# Side-chain replacements in an antibody against an ATP synthase delta/epsilon domain

An arginine projects from a strand of the target, its positive charge met by an aspartate and a tyrosine of the antibody light chain. The target is an ATP synthase F1 complex delta/epsilon subunit N-terminal domain-containing protein from the Parcubacteria group, and the binder is an antibody Fv. Every structure and change in binding described here is computed, not measured.

Target sequence: MSSELQLKIISLKEVVYNDYVDSVTLPTKAGEITVLPHHAPLISHLAKGTLRARRRGSEGHPKAFDIQGGFMEITSNSRLTVLLG

Starting design: VH: QVQLVQSGAEVKKPGASVKVSCKGSGYTFTDHFIHWVRQAPGQRLEWIGEIKPKSGRARYNQKFKGRVTLTVDISASTAYMELSSLRSEDTAVYYCARESGKLGVIDIWGQGTLVTVSS VL: DVVMTQSPLSLPVTPGEPASISCRSSQSLLLGKKINMLNWYLQKPGQSPQLLIYGASNRASGVPDRFSGSGSGTDFTLKISRVEAEDVGVYYCMQDLEYPLTFGQGTKVEIK

Folding the sequences together gives this model.
């Protein structure tokens, strides 16, 4: 079974995005990173900037989120959760 | 209102396969993950996997070692779980369940489908 | 896998009295120092599970005020302030932090 990268974005107690994606590029305080499936576990503070999520079949139309800061966490099994504001 | 309706009970022999259906109504089927969970008699609930209907992408509990396949038919608003190489310990009630879009949690469950595996 | 452990496994109660159910996880369920990825479900006799509490402490829609959840990290509690006859069934905690999603053993609440 293929492992999928799941992106879950939570803002003000509500889930505003929850789907499988092929990659996520996001601004951390240590620099911009790109998360792919099987990325090692990581917790980081987010900087101001743009989070971009890409999916096959959505070429040319990545989902973009402007963020002012927050937290990100990559757990084992390829789940990326982003906590905004 | 929001409802998940599953196919009827099945009796199978060891080594066979079973395919359980789960039809969603009262909500936008493609926007919500569908999870599958089973409960053997007297046992705790056990997560089998999940599927996002919009993309058909799925994730599985490794315990099932490729014996399970999750699929959807968007035009029929129906999710399917197929379990192959059945064993007697697969005897259980199989549930489908919807994940809430706003809360991100499993909130609505189907009525369950009893699958009995006996020789 | 994250192991979820409930206590007690059987809980006979007198109607009108409080009940308390413990759930412990083998690892912290606290995401981003803010959100506990812990839910509670009730499975009434002959029925499918229904959501009671999500995020450790938030009541689902339509769930009476007598149900409350608390705890953080690895230790969680579900309380029923005054048990009613309709509250009988098996209560499960579930973690939604790591795959596979895992449930506790269940706590069977009965009227004695």
């Amino acid at each position: 079974m293929s492992s999928e990268l799941q992106l879950k974005i939570i803002s003000l107690k509500e889930v505003v995005y929850n789907d499988y994606v092929d990659s996520v590029t996001l601004p951390t305080k240590a620099g911009e990173i790109t998360v792919l499936p099987h990325h090692a576990p990581l917790i980081s503070h987010l900087a101001k900037g743009t989070l971009r999520a890409r999916r096959r079949g959505s070429e040319g139309h990545p989902k973009a989120f402007d963020i002012q800061g927050g937290f990100m966490e990559i757990t084992s099994n390829s789940r990326l959760t982003v906590l905004l504001g | 209102q929001v409802q998940l309706v599953q196919s009827g009970a099945e009796v199978k022999k060891p080594g066979a396969s079973v395919k359980v259906s789960c039809k969603g109504s009262g909500y936008t089927f493609t926007d919500h993950f569908i999870h599958w969970v089973r409960q053997a008699p007297g046992q705790r609930l056990e997560w089998i996997g999940e599927i996002k209907p919009k993309s058909g992408r799925a994730r599985y509990n490794q315990k099932f070692k490729g014996r399970v396949t999750l699929t959807v038919d968007i035009s029929a608003s129906t999710a399917y779980m197929e379990l192959s190489s059945l064993r007697s310990e697969d005897t259980a009630v199989y549930y489908c369940a919807r994940e809430s879009g706003k809360l991100g949690v499993i909130d609505i469950w189907g009525q369950g489908t009893l699958v009995t595996v006996s020789s | 896998d994250v192991v979820m452990t409930q206590s007690p496994l059987s809980l006979p109660v007198t109607p009108g009295e409080p009940a308390s159910i413990s759930c412990r996880s083998s690892q912290s369920l606290l995401l981003g120092k803010k959100i506990n990825m812990l839910n509670w479900y009730l499975q009434k006799p002959g029925q499918s599970p229904q959501l009671l509490i999500y995020g450790a402490s938030n009541r689902a829609s339509g769930v009476p005020d007598r149900f409350s959840g608390s705890g953080s990290g690895t230790d969680f509690t579900l309380k029923i302030s005054r048990v009613e006859a309709e509250d009988v069934g098996v209560y499960y905690c579930m973690q939604d932090l790591e795959y596979p999603l895992t449930f506790g053993q269940g706590t069977k609440v009965e009227i004695k």

Numbering is sequential along each chain rather than by an antibody scheme. Initially, light CDR3 surrounds that arginine, target Arg79, while light CDR1 covers target Ile10 and Leu83. The heavy chain gathers around target Asn18, Asp19 and Tyr20. Each design is made from the best so far, called the template.

## Light Gly32 to Ala and light Tyr99 to Glu

For this variant, predicted affinity stays about level, and the template is unchanged. Light Ala32 keeps the backbone hydrogen bond to target Glu73 and adds contact with target Leu83. Light Glu99 still lies against target Asn77 and Arg79 but lacks the tyrosine's hydrogen bonds to target Gln6 and Arg79. A gain may offset a loss, or both may be small.

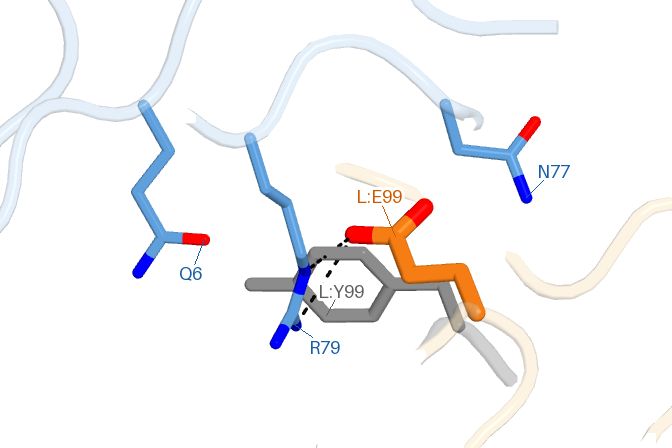
Light Tyr99 to Glu, with the old side chain gray, the new one orange, and target Gln6, Asn77 and Arg79 blue. Dashes in these pictures mark polar contacts in a single prediction; the text follows the consensus of the predictions, so the two can differ.

## Light Leu101 to Glu

In the prediction, this replacement appears to compromise binding severely. The leucine has no steady target contact, yet the variant finds no reliable binding position. Lost contacts cannot explain this, though the cost of removing water from a new charge may contribute.

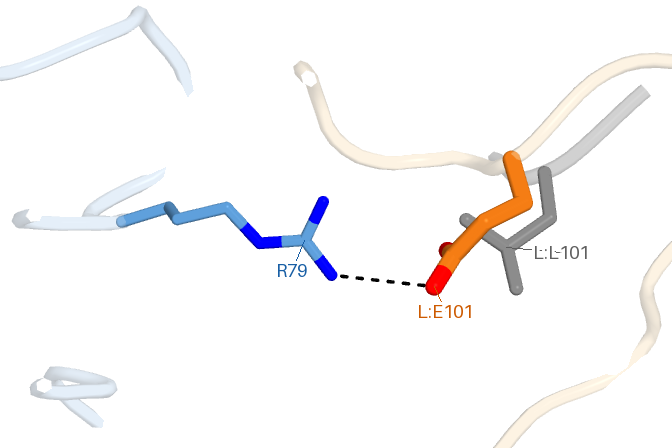
Light Leu101 to Glu beside target Arg79.

## Heavy Glu99 to Phe and heavy Lys102 to Leu

Once these replacements are introduced, the antibody becomes a far weaker predicted binder. In the template, heavy Glu99 hydrogen-bonds to target Asn18, and heavy Lys102 pairs backbone to backbone with target Val15. Phenylalanine cannot supply the first bond, but the variant's placement is uncertain and either replacement could be responsible.

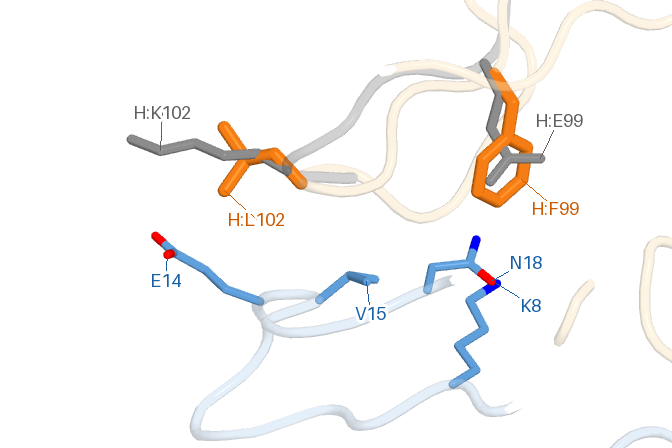
Heavy Glu99 to Phe and Lys102 to Leu, laid onto the template's pose near target Lys8, Glu14, Val15 and Asn18.

## Heavy Gly104 to Phe and light Tyr99 to Glu

This pair leaves the modelled hold on the target much looser, with no well-defined complex. The backbone of heavy Gly104 hydrogen-bonds to target Lys8, an approach that may leave no room for a ring. Light Tyr99 and its hydrogen bonds go at the same time, so the effects cannot be separated.

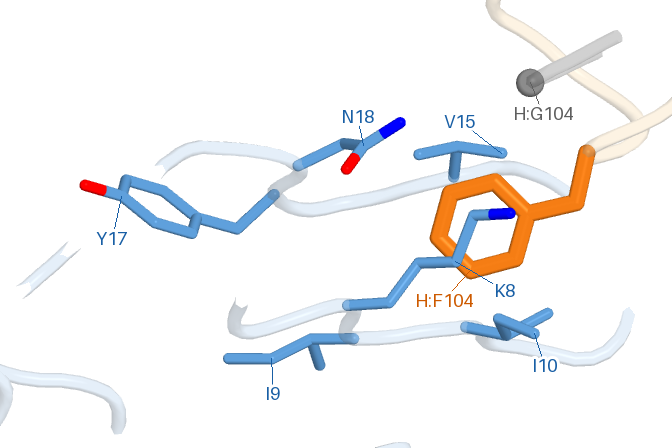
Heavy Gly104 to Phe among target Lys8, Ile10, Val15 and Asn18.

## Light Lys33 to Phe and light Leu101 to Glu

Together, these replacements are predicted to make the antibody bind better, and this design becomes the template. Neither original residue contacts the target steadily. Now light Phe33 rests on the hydrophobic target residues Ile43 and Phe71, while light Glu101 takes over the salt bridge to target Arg79 from light Asp96.

The same glutamate alone is strongly unfavorable, so the phenylalanine makes the difference between those two designs. Its ring may steady an arrangement in which the charge finds a partner.

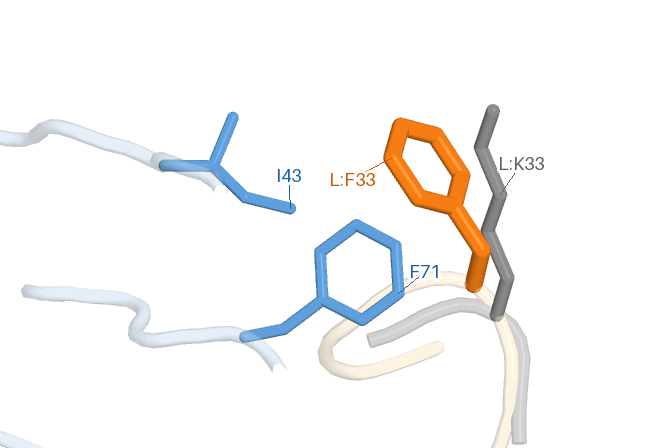
Light Lys33 to Phe with target Ile43 and Phe71.

## Light Tyr99 to Glu and light Glu101 to Leu

Predicted affinity falls steeply relative to the new template, and no dependable complex emerges. Light Tyr99 hydrogen-bonds to target Gln6 and lies against target Arg79, whose charge light Glu101 pairs with. Changing both partners of the arginine probably undermines this region, and moving the acid to position 99 does not compensate.

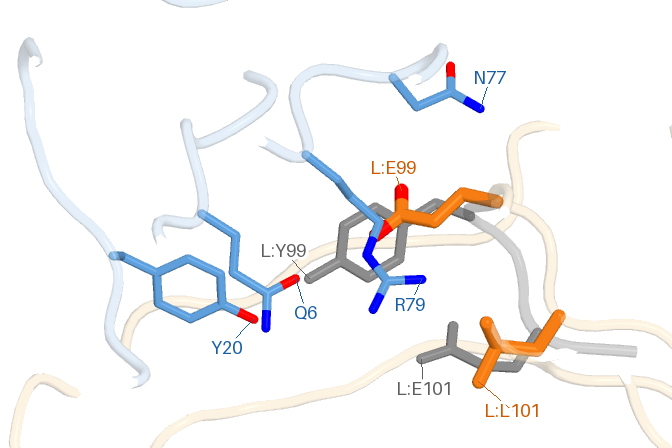
Light Tyr99 to Glu and Glu101 to Leu near target Gln6, Tyr20, Asn77 and Arg79.

## Heavy Glu99 to Val

By computation, this replacement appears to weaken binding greatly. The glutamate hydrogen-bonds to target Asn18, whereas the shorter, nonpolar valine makes no lasting contact. Light Gly32 also loses its bond to target Glu73. As a single replacement, this suggests that heavy position 99 needs both reach and polarity.

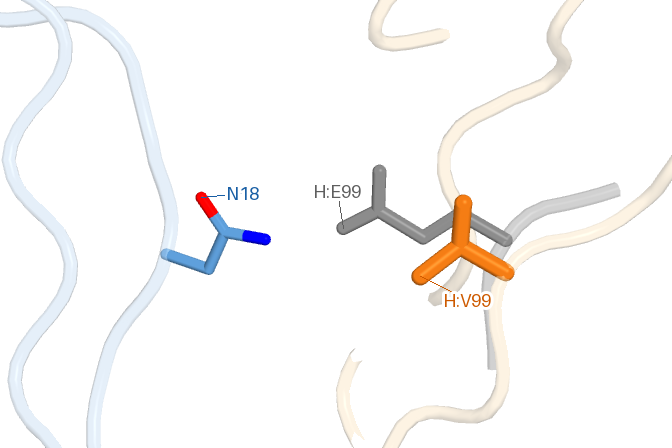
Heavy Glu99 to Val beside target Asn18.

## Heavy Gly104 to Ile and light Leu31 to Met

With these replacements, the antibody is expected to be a much weaker binder, and its position becomes uncertain. Branched isoleucine may obstruct the backbone bond to target Lys8, as proposed for phenylalanine. Methionine could also disturb the fit that light Leu31 has against target Glu73 and Thr81.

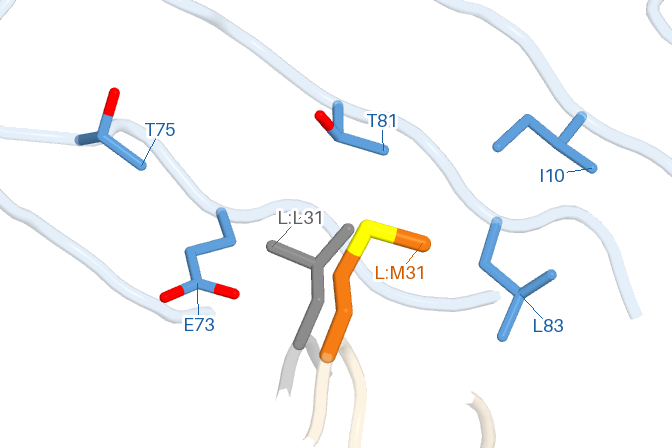
Light Leu31 to Met among target Ile10, Glu73, Thr75, Thr81 and Leu83.

## Heavy Phe33 to Tyr

This replacement leaves the predicted hold far looser. Heavy Phe33 nestles against target Asn18, Asp19 and Tyr20, and tyrosine adds only a hydroxyl, yet the variant cannot be placed reliably. The site may offer that group neither space nor a hydrogen-bond partner.

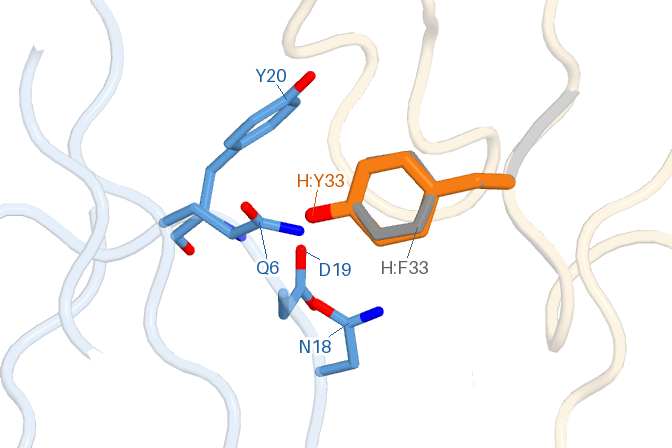
Heavy Phe33 to Tyr, laid onto the template's pose near target Gln6, Asn18, Asp19 and Tyr20.

## Light Gly32 to Lys and light Ile35 to Asn

These replacements make the modelled antibody bind much worse, without a settled orientation. Light Ile35 covers target Ile10 and Leu83, a hydrophobic surface likely to suit asparagine poorly. Lysine also adds bulk where the backbone of light Gly32 bonds to target Glu73, so either change may matter.

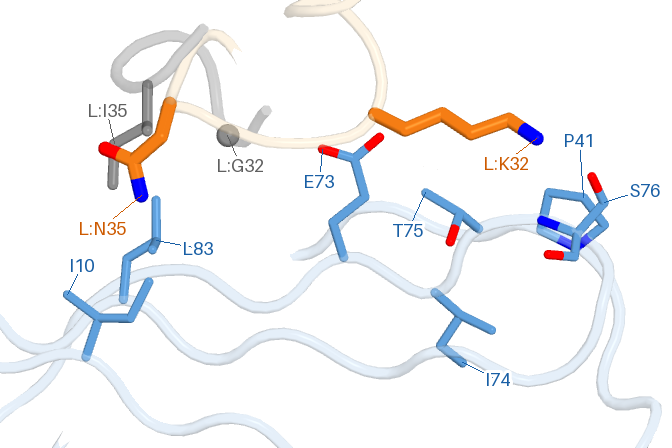
Light Gly32 to Lys and Ile35 to Asn, laid onto the template's pose near target Ile10, Glu73, Thr75 and Leu83.

## Heavy Lys102 to Leu and light Tyr99 to Glu

For this variant, computed affinity drops sharply, and the new contacts cannot be trusted. In the template, heavy Lys102 forms a salt bridge with target Glu14 besides its backbone bond to target Val15. Leucine cannot pair with that charge, and removing the light Tyr99 ring from target Gln6 and Arg79 may compound the loss.

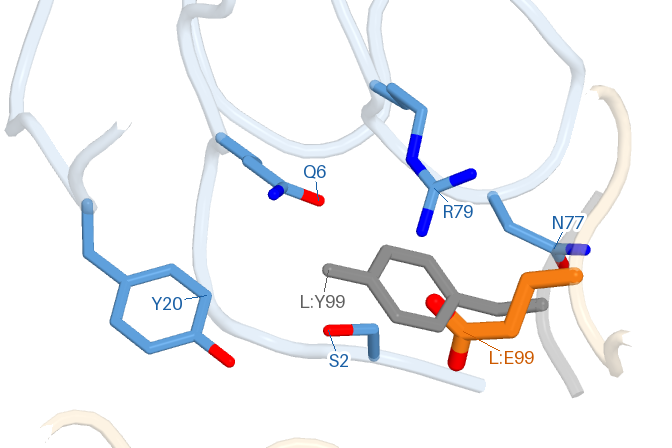
Light Tyr99 to Glu with target Ser2, Gln6, Tyr20, Asn77 and Arg79.

## Heavy His32 to Val and light Met37 to Leu

In the prediction, this pair appears to boost binding, and both replacements enter the template. Heavy position 32 has no steady target contact before or after. Light Met37 grazes target Lys8, while the leucine grazes target Thr81. Some contacts with target Glu14 and Glu73 are even lost, so the interface does not explain the gain. Better internal support for the loops is one possibility.

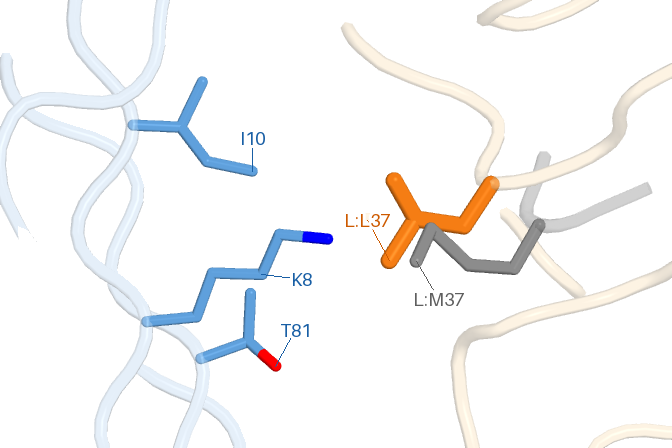
Light Met37 to Leu near target Lys8, Ile10 and Thr81.

## Light Asp96 to Tyr and light Tyr99 to Gln

Once these are introduced, the antibody becomes a weaker predicted binder. Light Tyr96 preserves the backbone bond to target Arg79. Light Gln99 still touches target Asn77 and Arg79 but loses the hydrogen bonds to target Gln6 and Asn77, and some heavy-chain contacts with target Tyr20 disappear. These losses plausibly contribute, although neither replacement is isolated.

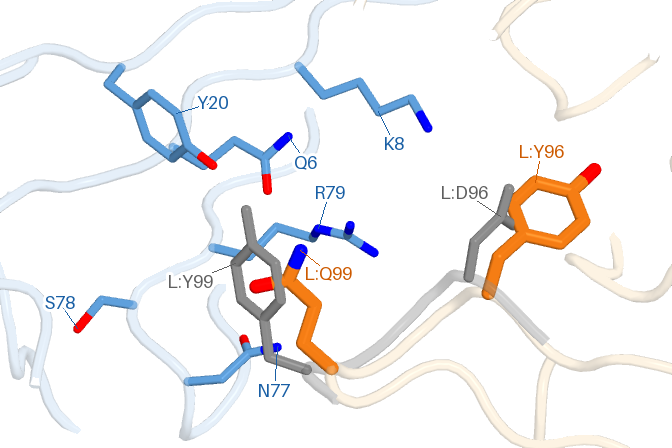
Light Asp96 to Tyr and Tyr99 to Gln near target Gln6, Tyr20, Asn77 and Arg79.

## Heavy Phe33 to Leu and light Tyr99 to Glu

The pair leaves the computed hold much looser, with no clear binding arrangement. It removes the heavy-chain ring lying against target Asn18 through Tyr20 and the light-chain ring lying against target Gln6 and Arg79. Leucine and glutamate probably cannot reproduce those flat surfaces.

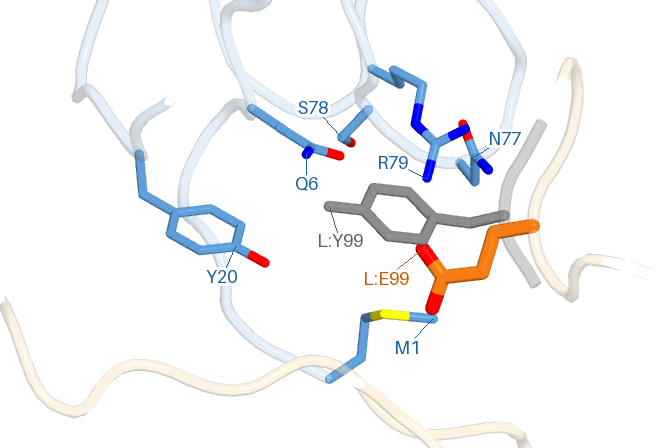
Light Tyr99 to Glu among target Gln6, Tyr20, Asn77, Ser78 and Arg79.

## Light Leu97 to Tyr

This replacement is predicted to make the antibody bind better, and it joins the template. The leucine only brushes target Glu73, Thr75 and Arg79. Tyrosine lies against target Glu73 and Thr75 and hydrogen-bonds to the glutamate, while light Leu31 and heavy Lys102 regain contact with target Glu73 and Glu14, respectively. A longer side chain with a polar tip seems well suited to this polar stretch of strand.

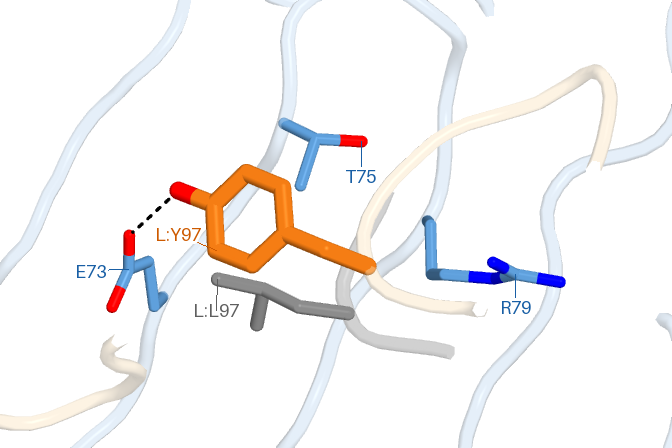
Light Leu97 to Tyr with target Glu73, Thr75 and Arg79.

## Light Gly32 to Arg

Predicted affinity falls for this variant. In the current template, the glycine again makes its backbone bond to target Glu73. Arginine reaches target Ile43 and Phe71 but gives up that bond, while light Ile35 loses its packing against target Leu83 and light Tyr97 its packing against target Glu73. The new contacts apparently do not repay the disturbance.

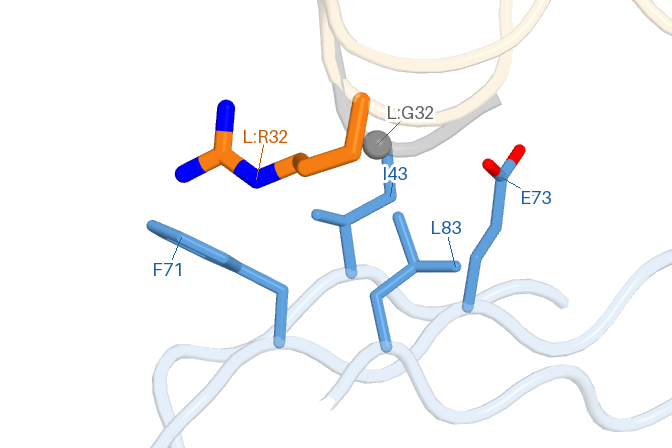
Light Gly32 to Arg among target Ile43, Phe71, Glu73 and Leu83.

## Light Asp96 to Leu

By computation, this replacement appears to compromise binding badly. The backbone bond to target Arg79 survives, but heavy Arg59 loses packing against target Tyr20, light Leu31 against target Leu83, and light Tyr97 against target Glu73. Such scattered losses suggest that the aspartate helps organize the binding surface, which also fits the decline in the design carrying tyrosine here.

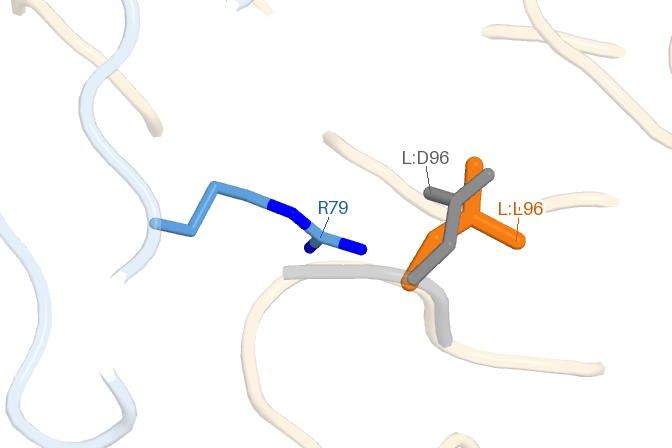
Light Asp96 to Leu beside target Arg79.

## The final design and what the target favors

The best design is the template established by light Leu97 to Tyr. It also carries heavy His32 to Val and light Lys33 to Phe, Met37 to Leu and Leu101 to Glu. It is predicted to bind far better than the starting design, and its interface is modelled with confidence.

Final sequence: VH: QVQLVQSGAEVKKPGASVKVSCKGSGYTFTDVFIHWVRQAPGQRLEWIGEIKPKSGRARYNQKFKGRVTLTVDISASTAYMELSSLRSEDTAVYYCARESGKLGVIDIWGQGTLVTVSS VL: DVVMTQSPLSLPVTPGEPASISCRSSQSLLLGFKINLLNWYLQKPGQSPQLLIYGASNRASGVPDRFSGSGSGTDFTLKISRVEAEDVGVYYCMQDYEYPETFGQGTKVEIK

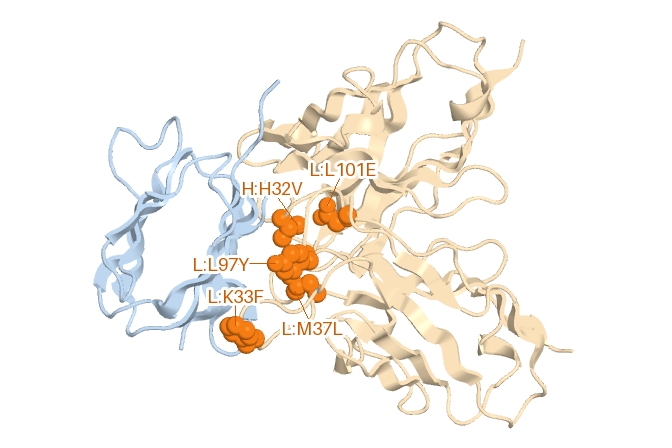
The final complex, with the target pale blue, the binder pale orange, and side chains that differ from the start as orange spheres.

Around target Arg79, the predictions favor aspartate at light 96, tyrosine at light 99 and glutamate at light 101. The case for that tyrosine is less direct, since it is never replaced alone and one design tolerates its loss. The glutamate is favored only alongside light Phe33, although that ring's contacts with target Ile43 and Phe71 are not evident in the final interface. Nearby, the predictions favor tyrosine at light 97 against target Glu73 and Thr75, and retain the hydrophobic light Leu31 and Ile35 over the patch containing target Ile10 and Leu83.

Around target Asn18 through Tyr20, they favor an unsubstituted phenyl ring at heavy 33 and a hydrogen-bonding glutamate at heavy 99. Heavy Glu50, Lys52, Arg57 and Arg59 add polar contacts but remain untested, and heavy Lys102 supplies a positive charge for target Glu14.

The predictions argue against bulky residues at light Gly32 and, less directly, heavy Gly104, whose backbones bond to the target. They also disfavor a hydroxyl on heavy Phe33 and nonpolar replacements for heavy Glu99 or light Asp96.